Q: The target is an ACT domain-containing protein from Rhodospirillales, possibly just one domain of it: MTRPLPACATVYCFSILAEAEPGVMPRVLQLFAKRGLVPTRWHSDVTGQGGRELSIDVQVNGLDVAAGDYIARCLRQVFQVETVLTSQKHVGQQHQVQRQR

The starting design is a 67-residue minibinder: NSLKLIMTIKEALEFFKEVFKFMKENNVSSISIEMEKSKKPDYLDLKIYGDYLEDYEEIFEKIKEEN

Predicted structure:
């Protein structure tokens, strides 16, 4: 039983909750940039009482589980980062295109 | 309404730093920033929502002028 998947079929998602201090967003972006990764999607919001909460949702293509987990551990080392949740979306190979019909 | 900007990753790092500094100094309590790869190589498309869009645009223009 073998079912190889293309490495580029996975979208790795990070959901980051942090304090909205001025250095946090640049540091998060830098963690991806120094590895040569450009986020394919990024959505960030400052909310909460006095604008103290920062949420960042990042999607990156082409990460395997080990690389994605390593980046998550690096993110968790940022002092103001409170929570990092990860998930993966698998883009179905031929299957997903056919299922859209 | 939104502000749309196109910038390099280096510019985005500086932009984020200056925007959040502005927000702290001026007690700005909300902003939303969307970002994705631009059609222009090595650039990012940003879309910014909030109440101080002219100030954010001025911040970006100053960053561009430093280069």
């Amino acid at each position: 039983m073998t079912r190889p998947l293309p490495a580029c079929a996975t979208v790795y998602c990070f959901s980051i909750l942090a304090e909205a201090e001025p250095g946090v967003m640049p540091r998060v972006l830098q963690l991806f940039a120094k590895r040569g990764l450009v986020p394919t999607r990024w959505h960030s919001d400052v909310t909460g009482q006095g604008g103290r909460e920062l949420s960042i949702d990042v999607q990156v293509n082409g990460l395997d589980v080990a690389a994605g987990d390593y980046i998550a551990r690096c993110l968790r080392q940022v002092f103001q980062v409170e929570t990092v949740l990860t998930s993966q979306k698998h883009v179905g190979q031929q299957h997903q295109v056919q299922r859209q019909r | 309404n939104s502000l749309k900007l196109i910038m390099t990753i280096k510019e985005a790092l500086e932009f984020f730093k200056e925007v959040f500094k502005f927000m702290k100094e001026n007690n700005v309590s909300s902003i939303s920033i969307e970002m994705e790869k631009s059609k222009k190589p090595d650039y990012l498309d940003l879309k910014i929502y909030g109440d101080y869009l002219e100030d954010y645009e001025e911040i970006f223009e100053k960053i561009k002028e430093e280069n």

A: Every structure and binding effect discussed here is computed rather than measured.

Q: Does binding survive K24->S intact?

A: No, it is predicted to weaken. The binder's K24, in the first helix, forms a salt bridge with the target's E21 and rests against P22. Serine is short and uncharged, so it loses the bridge and only grazes P22. This position probably needs reach, positive charge or both.

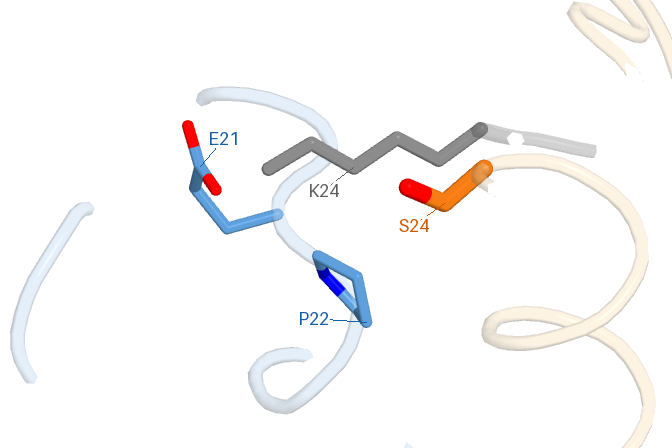
K24->S beside the target's E21 and P22, with the old side chain gray, the new one orange and target residues blue. The close-ups each come from a single predicted structure, whose polar contacts are dashed; the text follows the consensus of the predictions, so the two can differ.

Q: Would F16->A disrupt binding to the target?

A: Yes, the predictions show disrupted binding. From the same helix, F16 lies against the target's M25, P26, L29 and W42. Alanine keeps M25 and P26 but cannot reach L29 or W42. The binder's I33 picks up M25, apparently too little to replace a large ring on this hydrophobic patch.

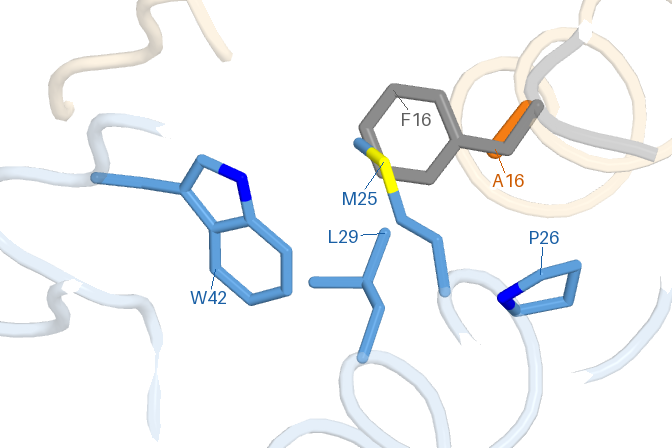
F16->A with the target's M25, P26, L29 and W42.

Q: Should I expect K24->R/I33->F to boost binding?

A: No, expect about the same modelled binding. R24 keeps the salt bridge with the target's E21 and hydrogen bonds to the A20 backbone, but sits near the like charge of R52. On the binder strand that pairs with the target, F33 gains packing on M25 and keeps only part of its hydrogen bonding to S44. The binder's F16 also loses the target's W42. Gains and losses may cancel, and the starting design stays.

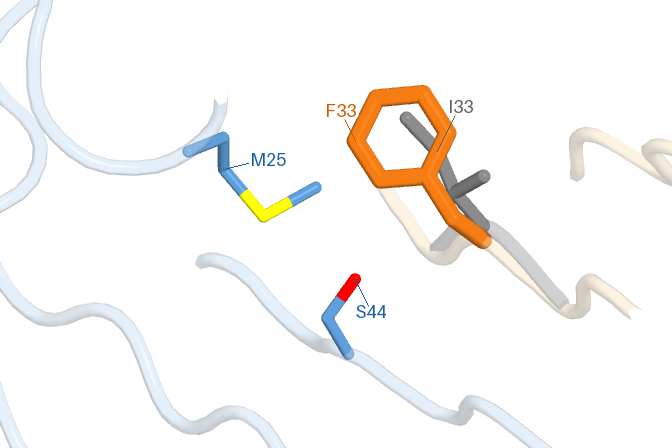
I33->F with the target's M25 and S44.

Q: Does K17->R/S32->T give the target a stronger partner than the starting design?

A: Yes, a stronger one is predicted, and it becomes the working design. In the helix, K17 skims the target's P22 and P26, and arginine adds a faint touch on G23. In the strand, T32 hydrogen bonds to the target's D45 just as serine does. Such similar contacts hardly explain the gain. Threonine generally suits strands, which might help, but neither mutation can be credited alone.

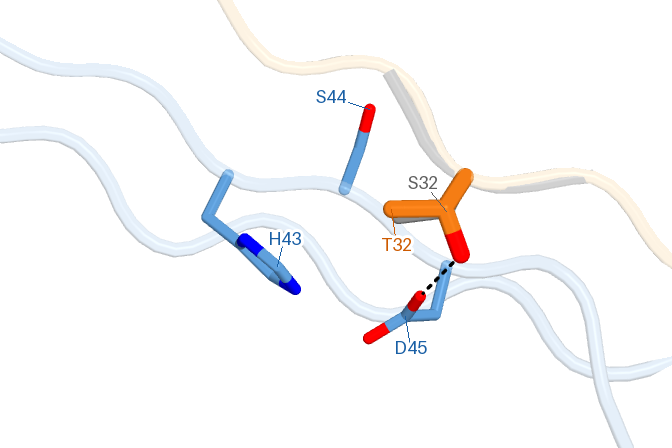
S32->T with the target's H43, S44 and D45.

Q: Does binding survive K37->R intact?

A: Yes, it is computed to hold about level. At the far end of the pairing strand, lysine and arginine both lean on the target's V38. Each offers a long stem and a positive tip, which probably makes them interchangeable here. The working design keeps K37.

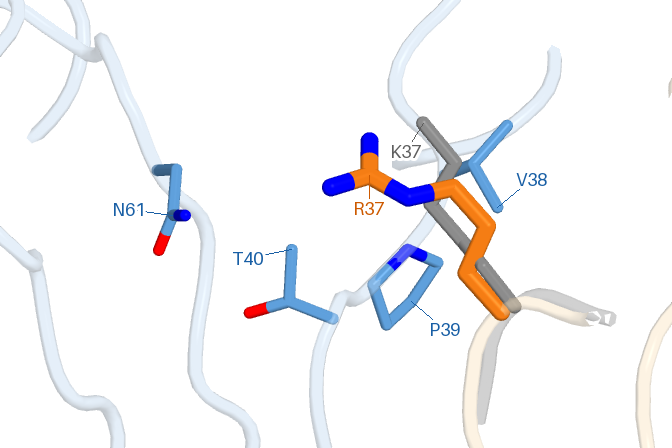
K37->R with the target's V38, P39, T40 and N61.

Q: Would I33->F without the change at position 24 disrupt binding?

A: No, predicted binding looks undisturbed. Phenylalanine again reaches the target's M25 and preserves the backbone pairing with S44, while giving up isoleucine's additional hydrogen bond to that residue. The ring seems to fit without offering a net benefit, so I33 stays.

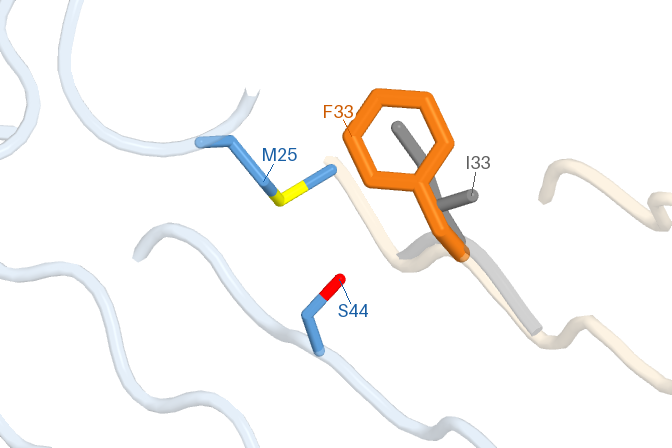
I33->F alongside the target's M25 and S44.

Q: Should I expect F16->M to boost binding?

A: No, expect a decline in predicted binding. Methionine meets the same target residues as phenylalanine does here, M25, P26 and L29, so the contacts alone don't explain it. Taken with the alanine result, it suggests that a broad, rigid ring covers this patch better than a small or flexible side chain.

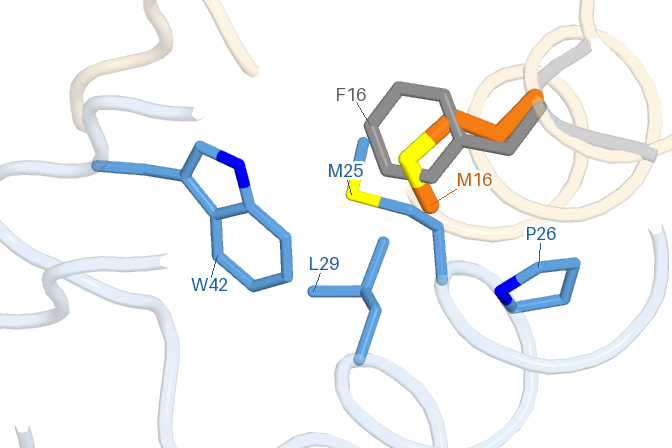
F16->M with the target's M25, P26, L29 and W42.

Q: Does S29->N give the target a stronger partner than the working design?

A: No, an equivalent one in the predictions. The binder's S29 sits in the loop before the pairing strand, against the target's G50. Asparagine extends that contact to G51, but a little more contact with loop glycines seems to add little. It is not carried forward.

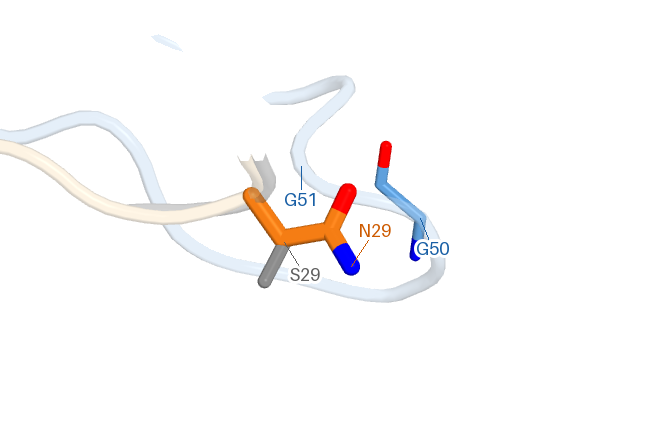
S29->N near the target's G50 and G51.

Q: Does binding survive S29->N/E36->H intact?

A: Yes, intact as modelled, though no better. N29 again lies on the target's G50 and G51. In the binder's strand, histidine only brushes the target's P39 and T40, as glutamate does, so position 36 appears peripheral. Neither mutation is kept.

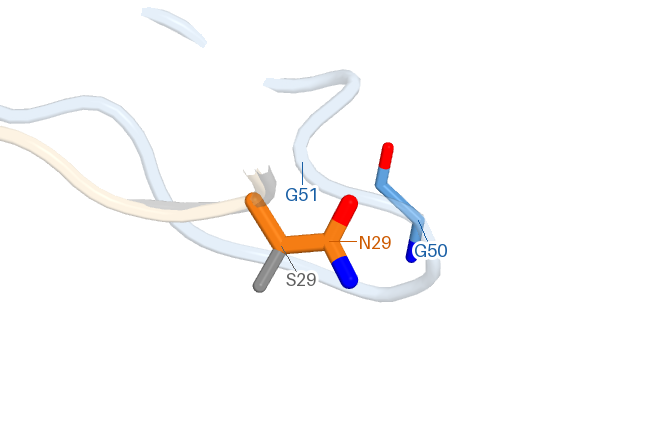
S29->N, from the double variant, with the target's G50 and G51.

Q: Would S29->P disrupt binding to the target?

A: No, it is predicted to enhance binding, and this becomes the working design. The pose shifts. Position 29 leaves the target's G50 and forms a backbone hydrogen bond with V46, through its carbonyl since proline has no amide hydrogen. The strand pairing slides by two residues, so the binder's I31 now pairs with the target's S44, and I33 with W42.

The helix resettles too. Its R17 and K21 pack on the target's P22, and K24 trades the E21 salt bridge for a hydrogen bond to the G51 backbone. The binder's F16 lets go of the target's P26, and M23 leaves V46. Proline may favor this arrangement by restricting the loop's shape.

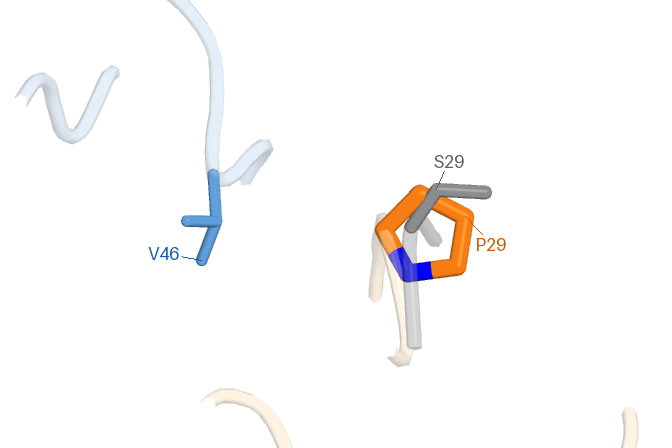
S29->P with the target's V46, the previous binder laid onto the variant's pose.

Q: Should I expect F16->M to boost binding now that P29 is in place?

A: No, a decline is again predicted. Here F16 packs on the target's M25, L29 and W42, whereas methionine swaps W42 for P26. The pose moves back toward the earlier arrangement: the binder's I31 replaces P29 as backbone partner of the target's V46, and K24 returns from G51 to the target's E21. The ring may help hold the newer pose, and methionine falls short in both backgrounds.

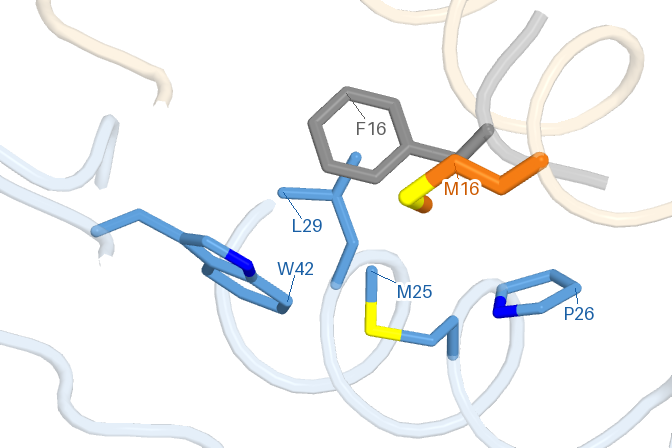
F16->M in the P29 background, with the target's M25, P26, L29 and W42.

Q: Does I31->V/E36->K give the target a stronger partner than the working design?

A: No, the computed binding is comparable. V31 keeps the hydrogen bonds to the target's H43 and S44, plausibly because they use the binder's backbone and valine suits a strand much as isoleucine does. Position 36 only grazes the target's V38 with either charge. The working design is unchanged.

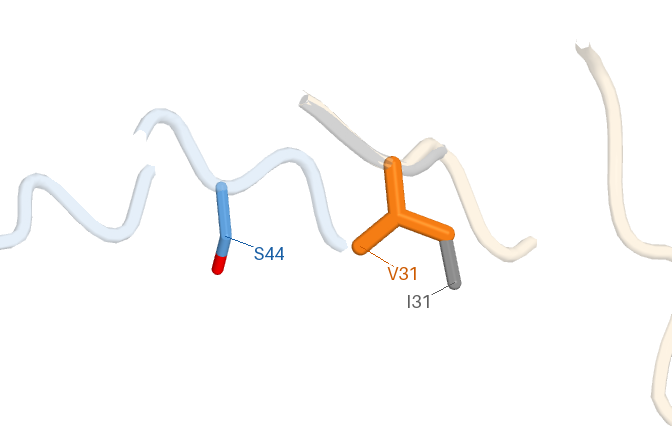
I31->V with the target's S44.

Q: Does binding survive I33->L intact?

A: No, it weakens in the predictions. I33 pairs with the backbone of the target's W42, but L33 pairs with S44, as in the earlier pose. The binder's F16 trades the target's W42 for P26, R17 loses its packing on P22, and F20 loses E21. The binder's M23 and K24 regain the target's V46 and E21, apparently without compensating. Leucine favors strands less than isoleucine or phenylalanine does, which may make the newer pairing harder to hold.

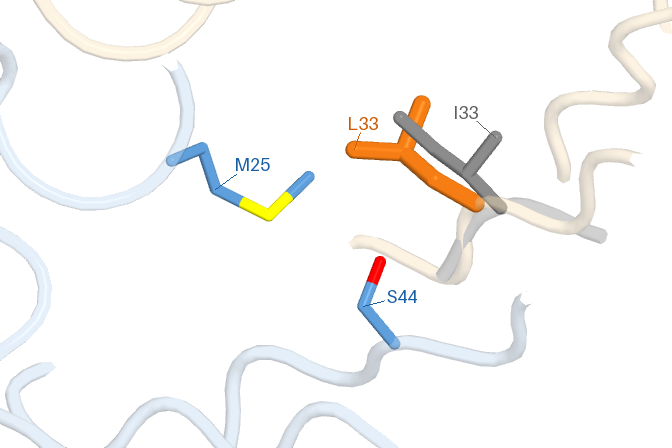
I33->L with the target's M25 and S44, the previous binder laid onto the variant's pose.

Q: Would E36->F disrupt binding to the target?

A: Yes, disruption is predicted. Glutamate has only a glancing contact with the target's V38, and phenylalanine finds no lasting partner at all. Next door, the binder's K37 loses its hydrogen bond to the backbone of the target's G36. Since histidine and lysine are tolerated in double variants, a strongly hydrophobic ring with nothing to cover may be unsettling this end of the strand.

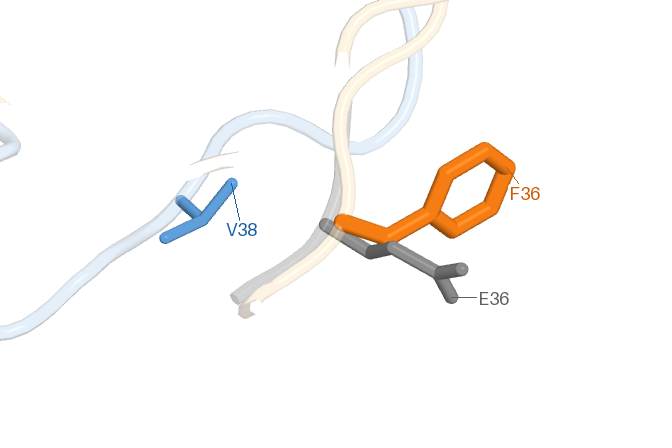
E36->F with the target's V38.

Q: Should I expect F20->W/L44->F to boost binding?

A: No, expect a large drop in modelled binding. The helix's F20 nestles among the target's A20, E21, P22, M25, V46 and L54. Tryptophan keeps them all and adds a hydrogen bond to the E21 backbone. On a neighboring binder strand, F44 touches the target's V38 as leucine does.

The losses lie elsewhere. The binder's K24 and K37 lose their hydrogen bonds to the target's G51 and G36, and the binder's M35 no longer packs on W42. Extra bulk may strain the fit, but the two mutations' effects can't be separated.

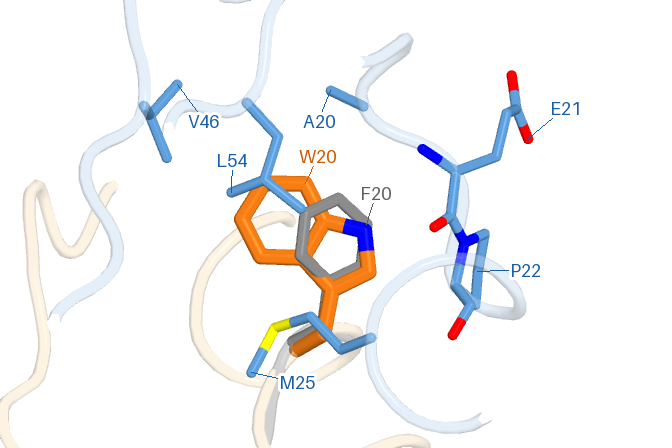
F20->W with the target's A20, E21, P22, M25, V46 and L54.

Q: Does R17->K/F20->L give the target a stronger partner than the working design?

A: No, a weaker one is predicted. K17 keeps the target's P22 but loses P26. L20 holds on to P22 and M25 but gives up A20, E21, V46 and L54. The binder's M23 regains V46, while K24 and K37 again lose their hydrogen bonds to the target's backbone. An underfilled pocket at position 20 is a plausible cause, though the lysine may contribute.

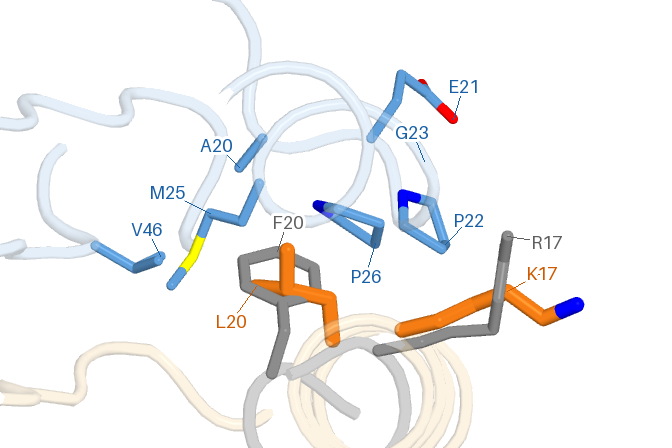
R17->K/F20->L with the target's A20, E21, P22, G23, M25, P26 and V46.

Q: Does binding survive P29->V intact?

A: Yes, it is predicted to stay about the same. V29 makes the same backbone hydrogen bond with the target's V46, so proline's ring is apparently not essential. Both residues restrict the backbone more than serine or asparagine does, which may be what matters. The working design keeps P29.

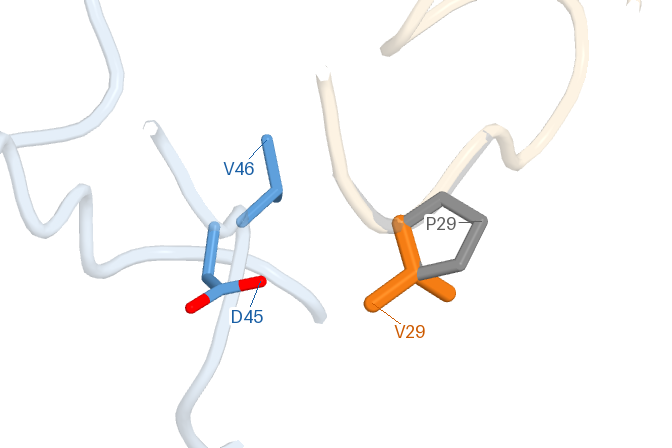
P29->V with the target's D45 and V46.

Q: Which design is best overall?

A: The one carrying K17->R/S29->P/S32->T. It is predicted to bind better than the starting design, and its interface is modelled with confidence: NSLKLIMTIKEALEFFREVFKFMKENNVPSITIEMEKSKKPDYLDLKIYGDYLEDYEEIFEKIKEEN

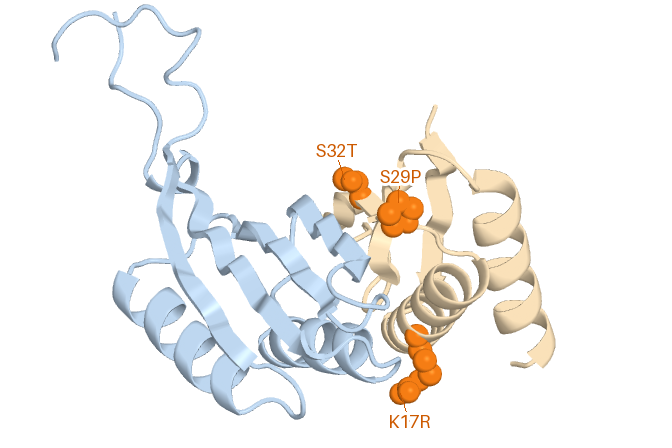
The final complex, with the target pale blue, the binder pale orange and the side chains that differ from the start as orange spheres.

Q: What does this target want from a binder?

A: The predictions favor a hydrophobic helix face beside a paired strand. On the helix, they favor phenylalanine at 16, against the target's M25, L29 and W42, and at 20, in the pocket bounded by P22, M25, V46 and L54. The binder's L13 covers the target's P26, L29 and Q30, though it is never varied. Long, positive side chains suit the rim, with R17 over the target's prolines and K24 reaching a polar partner.

For the pairing, they favor proline or valine at 29, followed by strand-forming residues: isoleucine or valine at 31, threonine at 32 and isoleucine at 33. These run along the target from V46 to W42. Further on, the binder's E34 forms a salt bridge with the target's R41, M35 packs on L29, P39 and W42, and K37 reaches G36 and V38. Position 36 is best left polar.

The predictions disfavor alanine or methionine at 16, serine at 24, leucine at 33 and phenylalanine at 36. Resizing F20 also looks risky, although both variants that do so carry a second mutation.